# Nanobody replacements against a Halostella universal stress protein

Target, a universal stress protein from Halostella (possibly one domain of it): MLYLVGTDSVHTSADICDYLESRLDGDDVVGIAVVESGGGTAERDRREALNVLRVRLSAVATVGTAVRNGTVAEELREAIAERDADELVVCSRRGGPGANLGPGGSVGDLIADPPLPVTVVPRSP

Starting nanobody, numbered sequentially along the chain: QVQLQESGGGLVQPGGSLRLSCAASGFTLSNYVMGWFRQAPGKEREFVAASYVPDDFTNYADSVKGRFTISTDNAKNTVYLQMNSLNSGDTAVYYCAASKGGFRRGRKSSGIDYWGQGTQVTVSS

Predicted complex (target, then binder):
Amino acid sequence: MLYLVGTDSVHTSADICDYLESRLDGDDVVGIAVVESGGGTAERDRREALNVLRVRLSAVATVGTAVRNGTVAEELREAIAERDADELVVCSRRGGPGANLGPGGSVGDLIADPPLPVTVVPRSP
Amino acid sequence: QVQLQESGGGLVQPGGSLRLSCAASGFTLSNYVMGWFRQAPGKEREFVAASYVPDDFTNYADSVKGRFTISTDNAKNTVYLQMNSLNSGDTAVYYCAASKGGFRRGRKSSGIDYWGQGTQVTVSS
């Protein structure tokens, strides 16, 4: 299967890896992190988050990663379609609805009207 | 006009190495899933390797994993296949392939939009 993973931080990536590590067996994973406002610091933080996926999951899956610029929901929807992803994996947002994918970012619209199966991984304390 | 031109095929002894090249024209590599397929006499064309530059993504058929490496040079608009530890089972015509569709389409013959003419690789003692 091809899993598309949405992440915005090392913490989110770690939680998703804790879930996926035992469930993958030669599957494909593409990690997507979205930058909604420009800046080298935000882009670097997103790349660090994606690197956690690559380091943790490469033993059990083929891993790709990309940083995208734009609105979280729109960029994830485009990334899903471009790759024919089978499933979206995101982490729950602490203290709010939807998934934690960065500032102003919410996958609430995707979860409310999903074009594919969506897994929401609980966020650890 | 999209064109794919393979080169680098030939006769090699078991255990030897070859590097195939595929020069692309009429499009930019980063917009396509680039790959290699092969076809032995009397058999169906089978997937060998694929790469998608935006995701830093590579994938291999199980039969070649660890022995073959796909790579790209975006400046030359060229895709390579480094083939090591060759054996008689690797004898085939090798085709460069490009798919504008998703990554899953680029791993199936029916999902390929453009093919090269093929280059013969023969492994014999």
């Amino acid at each position: 299967m091809l899993y598309l993973v949405g992440t915005d931080s090392v913490h989110t990536s770690a939680d998703i890896c804790d879930y996926l590590e035992s469930r993958l067996d030669g599957d494909d994973v593409v990690g997507i992190a979205v930058v909604e406002s420009g800046g080298g610091t935000a882009e670097r933080d997103r790349r660090e988050a994606l690197n956690v996926l690559r380091v943790r999951l490469s033993a059990v899956a083929t891993v790709g990663t990309a940083v995208r610029n734009g609105t979280v929901a729109e960029e994830l929807r485009e990334a899903i379609a471009e790759r024919d992803a089978d499933e979206l994996v995101v982490c729950s947002r602490r203290g709010g609805p939807g998934a934690n994918l960065g500032p102003g970012g919410s996958v609430g619209d995707l979860i409310a009207d999903p074009p594919l199966p969506v897994t929401v991984v609980p966020r650890s304390p | 006009q999209v064109q794919l031109q393979e080169s680098g095929g030939g006769l090699v002894q078991p255990g030897g190495s070859l590097r195939l090249s595929c020069a692309a024209s009429g499009f930019t590599l980063s917009n396509y899933v680039m790959g290699w397929f092969r076809q032995a006499p009397g058999k169906e064309r089978e997937f060998v390797a694929a790469s998608y530059v935006p995701d830093d993504f590579t994938n291999y058929a199980d039969s070649v994993k660890g022995r073959f490496t796909i790579s790209t040079d975006n400046a030359k608009n060229t895709v390579y296949l480094q083939m090591n530890s060759l054996n008689s089972g690797d004898t085939a015509v090798y085709y460069c392939a490009a798919s504008k569709g998703g990554f899953r389409r680029g791993r199936k013959s029916s999902g390929i939009d453009y093919w090269g003419q093929g280059t013969q690789v023969t492994v014999s003692s």

All structures and binding effects here are computed rather than measured, so they may be mistaken.

## Variant 1: p.Leu29Val, p.Tyr52Arg, p.Gly101Arg

These three replacements are predicted to destabilize the complex relative to the starting design. Originally, nanobody Tyr52 in CDR2 packs against target Arg83, Gly101 in CDR3 grazes target Glu82, and Leu29 in CDR1 makes no steady contact. The variant has no reliable binding pose. An arginine at 52 might repel target Arg83, but its effect is not isolated.

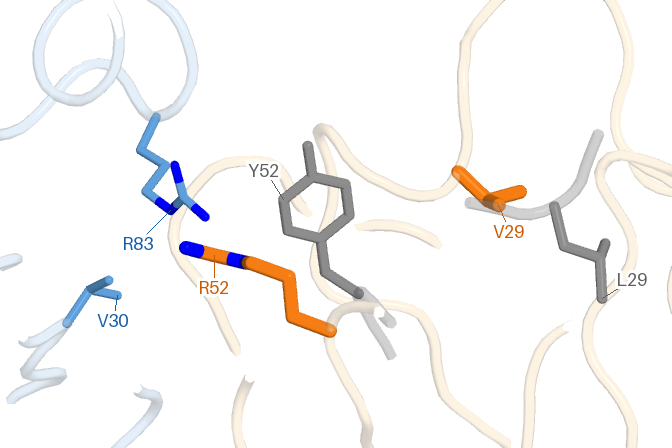
Replacements p.Tyr52Arg and p.Leu29Val with target Val30 and Arg83, showing old side chains in gray, new ones in orange and target residues in blue. The close-ups each come from a single predicted structure, whose polar contacts are dashed; the text follows the consensus of the predictions, so the two can differ.

## Variant 2: p.Tyr52Gln, p.Asp55Gln, p.Phe57His

This CDR2 combination is also predicted to destabilize the complex. In the starting design, Asp55 forms a salt bridge with target Arg83 and a backbone-to-backbone hydrogen bond with target Thr65. Phe57 lies against target Asp28, Val30, Thr62, Val63 and Gly64. The variant gives up a charge and two large hydrophobic rings, and no convincing pose emerges.

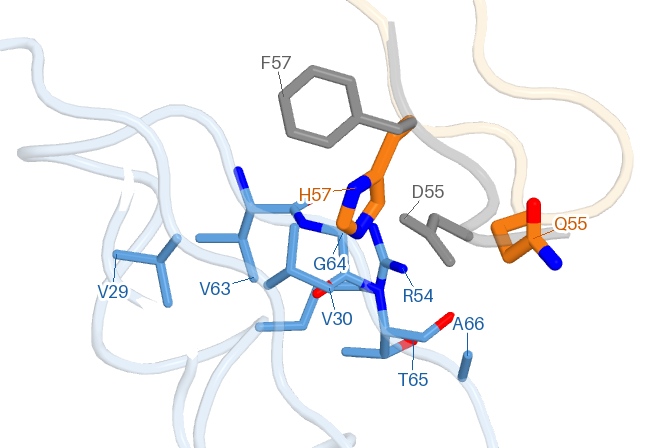
Replacements p.Phe57His and p.Asp55Gln, overlaid on the earlier pose, with target Val30, Arg54 and Val63 to Ala66.

## Variant 3: p.Tyr52Arg, p.Phe57Tyr, p.Arg104Ser

Predicted stability again falls below that of the starting design. Arg104 in CDR3 originally packs against target Asp84, hydrogen-bonds to its backbone and forms a salt bridge with target Asp86. Serine lacks that reach and charge, but with both CDR2 rings also altered and the pose uncertain, the cause remains open.

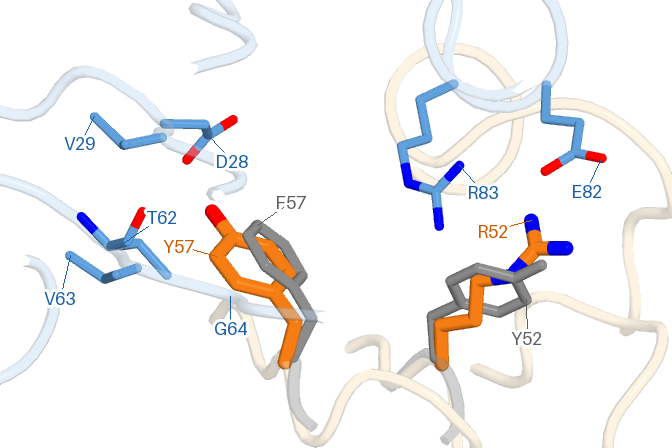
Replacements p.Phe57Tyr and p.Tyr52Arg, overlaid on the earlier pose, with target Asp28, Thr62 to Gly64 and Arg83.

## Variant 4: p.Pro54Tyr, p.Asp55Ser, p.Phe57Leu

Together these are predicted to destabilize the complex. Nanobody Pro54 only brushes target Thr65 and Ala66. The variant puts a bulky ring there, removes the charge at 55 and shrinks the packing surface at 57. Any of these could explain why it finds no dependable placement.

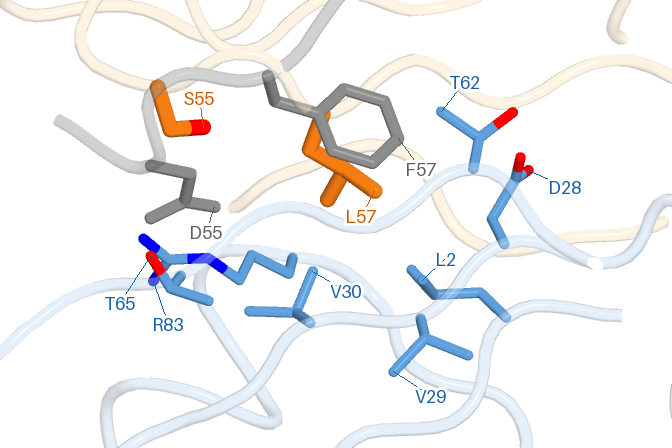
Replacements p.Phe57Leu and p.Asp55Ser with target Asp28 to Val30, Thr62, Thr65 and Arg83.

## Variant 5: p.Phe103Trp

This CDR3 replacement is predicted to stabilize the complex. Phenylalanine makes only glancing contact with target Asp28, Glu82 and Arg83, whereas tryptophan packs against Asp28, probably because its larger ring reaches the surface better. Nanobody Phe57 loses its own contact with that residue, and Asp55 gains packing against target Val30. The variant becomes the best design so far.

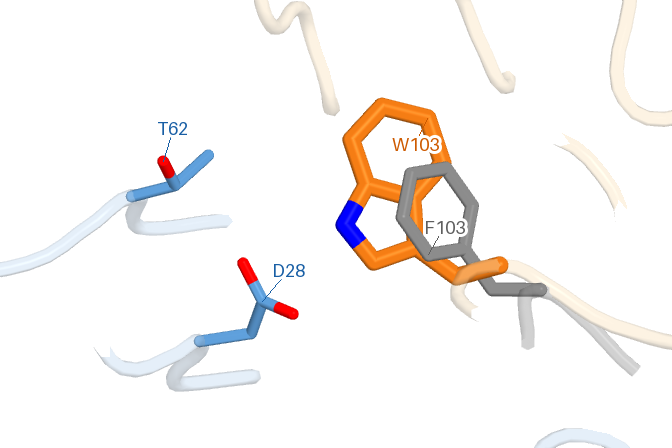
Replacement p.Phe103Trp with target Asp28 and Thr62.

## Variant 6: p.Phe57Gln

The prediction here is strong destabilization relative to the Trp103 design. Phe57 covers target Val29, Val30, Thr62, Val63 and Gly64, a valine-rich patch of strands. With glutamine, no credible pose remains, suggesting that a flexible polar side chain cannot substitute for the flat hydrophobic ring.

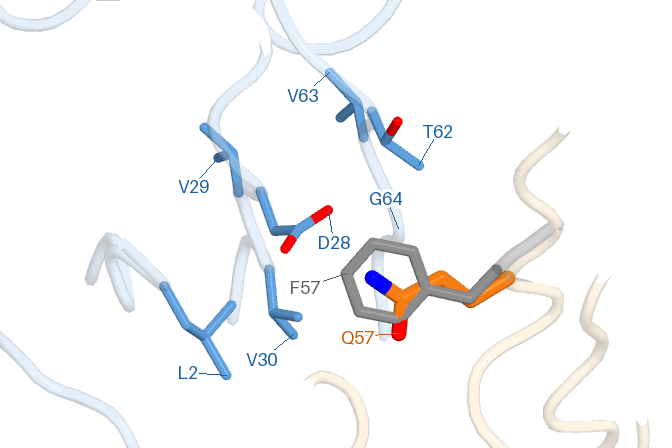
Replacement p.Phe57Gln with target Asp28 to Val30 and Thr62 to Gly64.

## Variant 7: p.Arg107Gln

Neutralizing this CDR3 residue is predicted to destabilize the complex greatly. Arg107 forms a salt bridge with target Asp28. Glutamine can donate hydrogen bonds but is shorter and uncharged, and the nanobody can no longer be placed reliably. The charge pair therefore appears important.

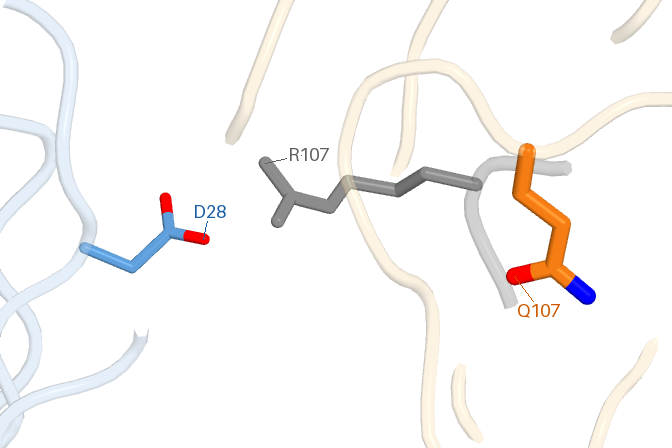
Replacement p.Arg107Gln, overlaid on the earlier pose, with target Asp28.

## Variant 8: p.Tyr52Arg, p.Gly101Arg, p.Arg104His

Compared with the best design so far, this set is predicted to destabilize the complex. Beforehand, Tyr52 just touches target Arg83, Gly101 has no steady partner, and Arg104 pairs with target Asp86. The variant's pose is unresolved, so none of the three can be singled out.

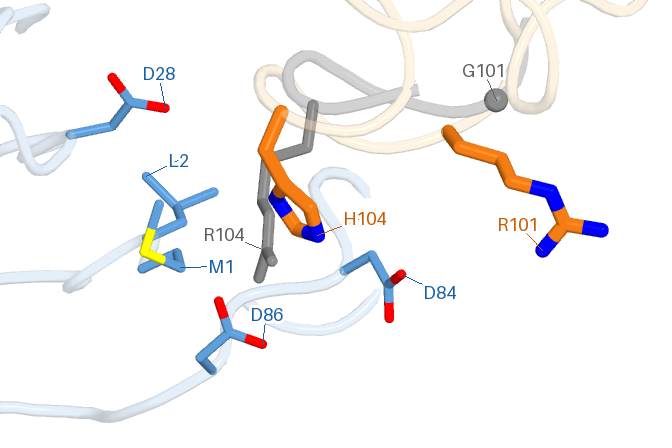
Replacements p.Arg104His and p.Gly101Arg with target Met1, Leu2, Asp28, Asp84 and Asp86.

## Variant 9: p.Asp55Asn

A large predicted destabilization follows this small chemical change. Asp55 packs against target Val30, bonds to the backbone of target Thr65 and pairs with target Arg83. Asparagine keeps nearly the same shape and could still make the backbone bond, yet yields no trustworthy pose. The missing negative charge is the likely cause.

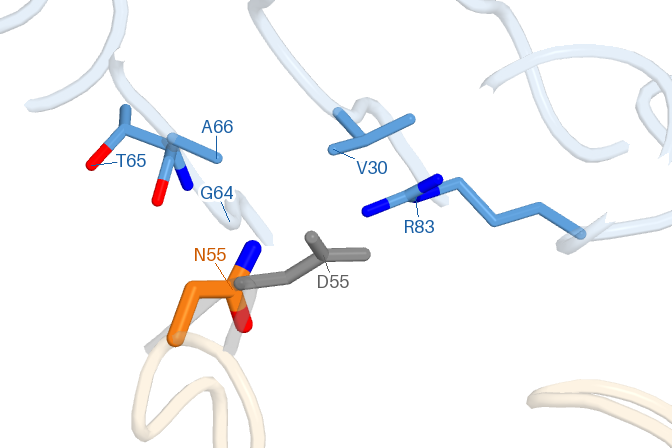
Replacement p.Asp55Asn, overlaid on the earlier pose, with target Val30, Thr65 and Arg83.

## Variant 10: p.Pro54Gly

Glycine here is predicted to destabilize the complex. Like proline, it lightly touches target Thr65 and Ala66, but nanobody Asn59 loses its hydrogen bond to target Thr62. Glycine allows more backbone motion and may loosen CDR2.

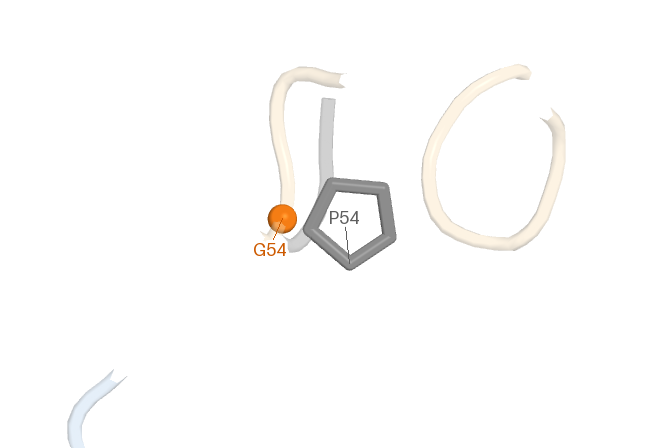
Replacement p.Pro54Gly, with no target residue near enough to be drawn.

## Variant 11: p.Asp55Ser

Serine is predicted to destabilize the complex severely, and no dependable pose is found. Its hydroxyl cannot reproduce the salt bridge from Asp55 to target Arg83. As with asparagine, polarity alone seems insufficient.

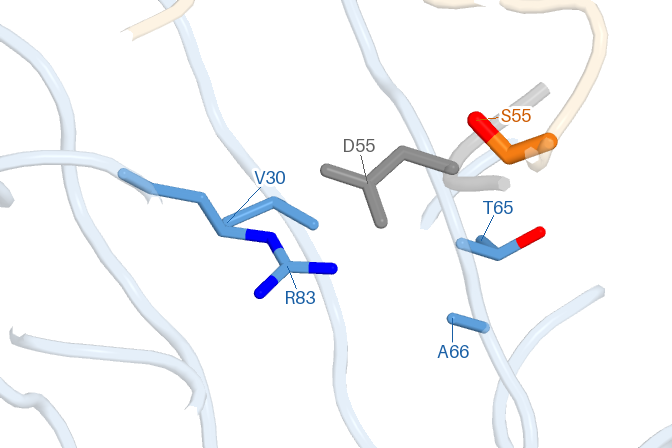
Replacement p.Asp55Ser, overlaid on the earlier pose, with target Val30, Thr65, Ala66 and Arg83.

## Variant 12: p.Tyr52Arg, p.Pro54Ala, p.Gly101Arg

This trio is predicted to leave the complex much less stable. The original residues touch the target lightly at most, so lost contacts hardly explain why the pose becomes uncertain. Added positive charge near target Arg83 is one possibility.

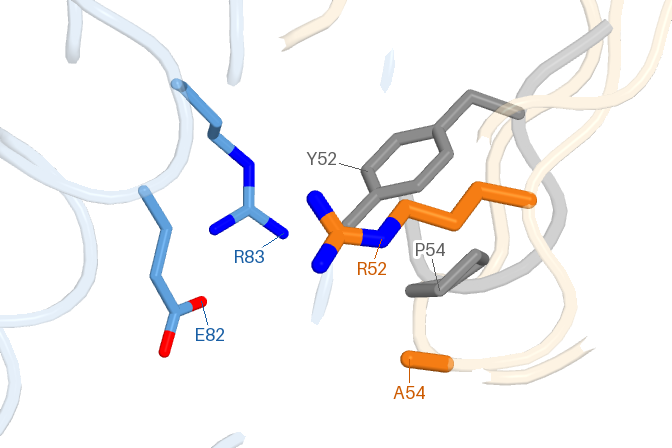
Replacements p.Tyr52Arg and p.Pro54Ala with target Glu82 and Arg83.

## Variant 13: p.Pro54Met, p.Asp56Tyr, p.Phe57Gln

Marked destabilization is predicted for these CDR2 replacements, with no settled pose. Tyrosine cannot keep the salt bridge between nanobody Asp56 and target Arg54. However, p.Phe57Gln is highly unfavorable by itself, so the variant says little about positions 54 and 56.

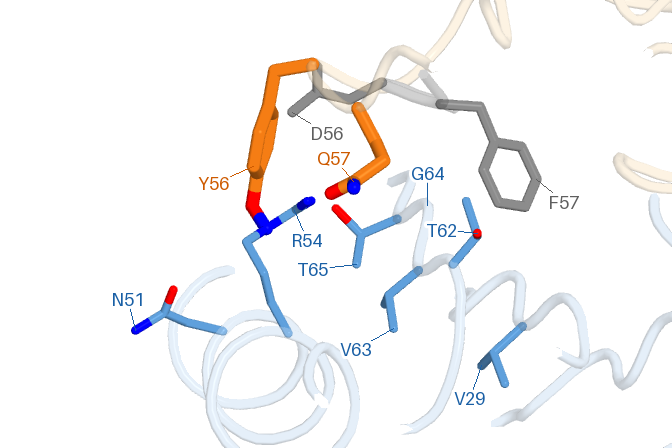
Replacements p.Phe57Gln and p.Asp56Tyr with target Asn51, Arg54 and Thr62 to Thr65.

## Variant 14: p.Arg104His

On its own, this replacement is predicted to stabilize the complex. Arginine's salt bridge to target Asp86 disappears and histidine makes no steady contact, so the contacts do not explain the gain. The result does suggest that the loss in variant 8 involves its other replacements. His104 joins Trp103 in the best design so far.

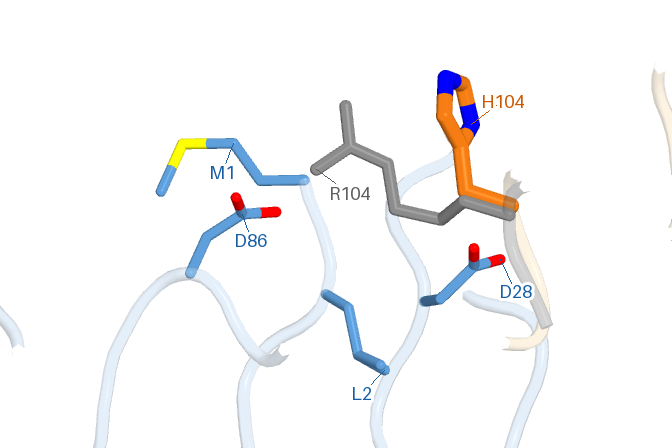
Replacement p.Arg104His with target Met1, Leu2, Asp28 and Asp86.

## Variant 15: p.Val33Ala, p.Pro54Ala, p.Gly101Arg

Added to that design, these replacements are predicted to stabilize the complex further. Arg101 packs against target Asp84, where glycine has no steady contact, and its positive charge plausibly suits this acidic loop. Ala54 brushes target Thr65, Ala66 and now Arg83. Position 33 in CDR1 has no lasting contact before or after.

Elsewhere, nanobody His104 gains packing against target Met1 and Leu2, while Trp103 leaves Leu2. Asp55 trades packing on target Val30 and Arg83 for Gly64, keeping its salt bridge. No one replacement can take the credit, and all three are carried forward.

Two of them also occur in variant 12, which casts suspicion on p.Tyr52Arg there, although the variants differ at positions 33 and 104 as well.

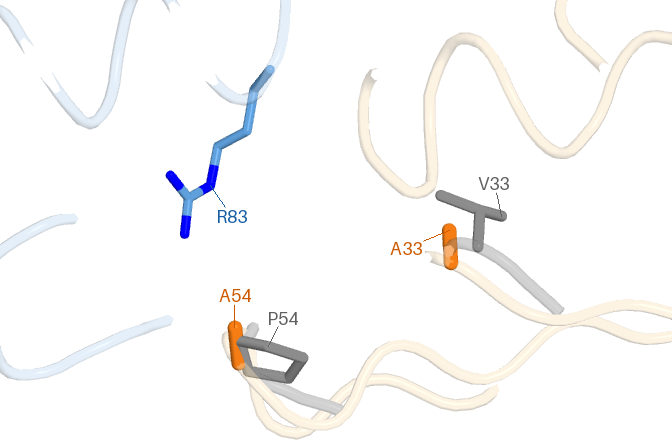
Replacements p.Pro54Ala and p.Val33Ala with target Arg83.

## Variant 16: p.Asp55Glu, p.Asp56Asn, p.Gly102Ala

Against the updated design, this combination is predicted to destabilize the complex sharply. Beforehand, both aspartates make backbone hydrogen bonds with target Arg54, Asp56 also pairs with its charge, and Gly102 in CDR3 grazes target Glu82. The variant has no reliable pose despite retaining a negative charge at 55. Glutamate's extra length, the neutral residue at 56 or the added methyl at 102 could each be responsible.

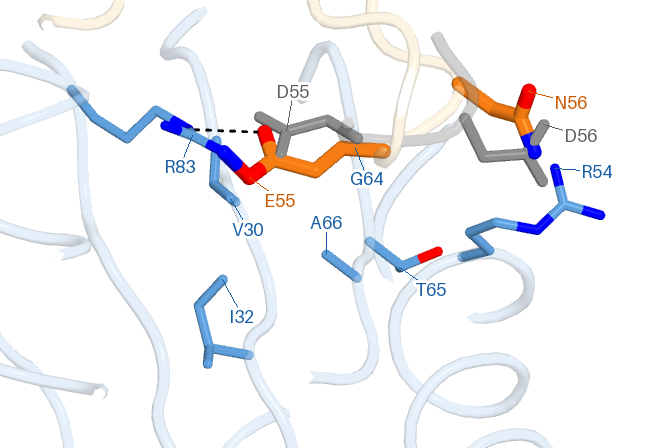
Replacements p.Asp55Glu and p.Asp56Asn with target Val30, Arg54, Thr65 and Arg83.

## Variant 17: p.Asp55Ser

In this newer background, serine is again predicted to destabilize the complex greatly. Asp55 contacts target Arg54, Gly64, Thr65 and Arg83, while the serine variant cannot be placed with confidence. The gains elsewhere apparently do not compensate for the lost salt bridge.

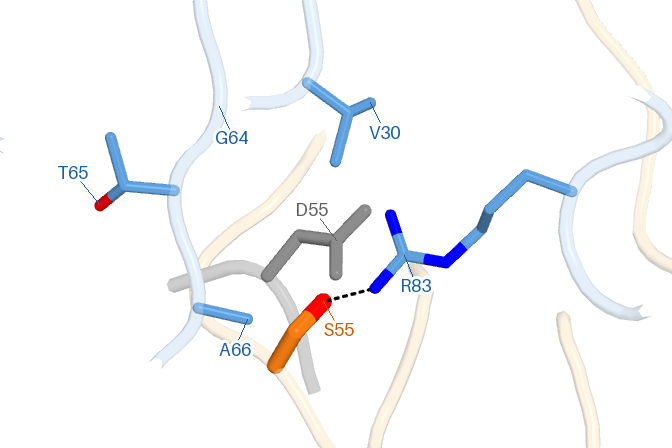
Replacement p.Asp55Ser with target Val30, Gly64 to Ala66 and Arg83.

## The resulting design

The best design overall is variant 15, carrying p.Val33Ala, p.Pro54Ala, p.Gly101Arg, p.Phe103Trp and p.His104 in place of the original arginine. Its complex is predicted to be far more stable than the starting one, with moderate confidence in the modelled interface.

Final nanobody: QVQLQESGGGLVQPGGSLRLSCAASGFTLSNYAMGWFRQAPGKEREFVAASYVADDFTNYADSVKGRFTISTDNAKNTVYLQMNSLNSGDTAVYYCAASKRGWHRGRKSSGIDYWGQGTQVTVSS

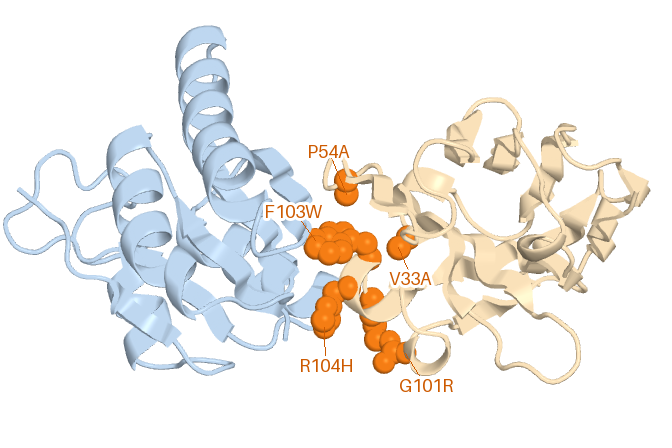
The whole final complex, with the target pale blue, the nanobody pale orange and side chains that differ from the start as orange spheres.

## What this target wants from a binder

The predictions favor acidic CDR2 residues facing the target's helical arginines. Nanobody Asp55 pairs with target Arg83 and bonds to the backbone of target Thr65. Asp56 pairs with target Arg54, although it is never tested alone.

On the target's strands, they favor aromatic packing. In the final model, nanobody Phe57 covers target Thr62 and Val63, and Trp103 spans target Asp28, Val29 and Thr62 to Gly64.

Near the target's aspartates, they favor a largely basic CDR3. Nanobody Arg107 pairs with target Asp28, Arg105 pairs with target Asp84 and Asp86, and Arg101 packs against Asp84. Position 104 is an exception, preferring histidine, which in the final model packs against target Met1 and Leu2 and hydrogen-bonds to Asp28.

The predictions argue against asparagine or serine at nanobody position 55, glutamine at 57 or 107, and glycine at 54. Arginine at 52 also merits caution, since every variant containing it is predicted to destabilize the complex, though always alongside other replacements.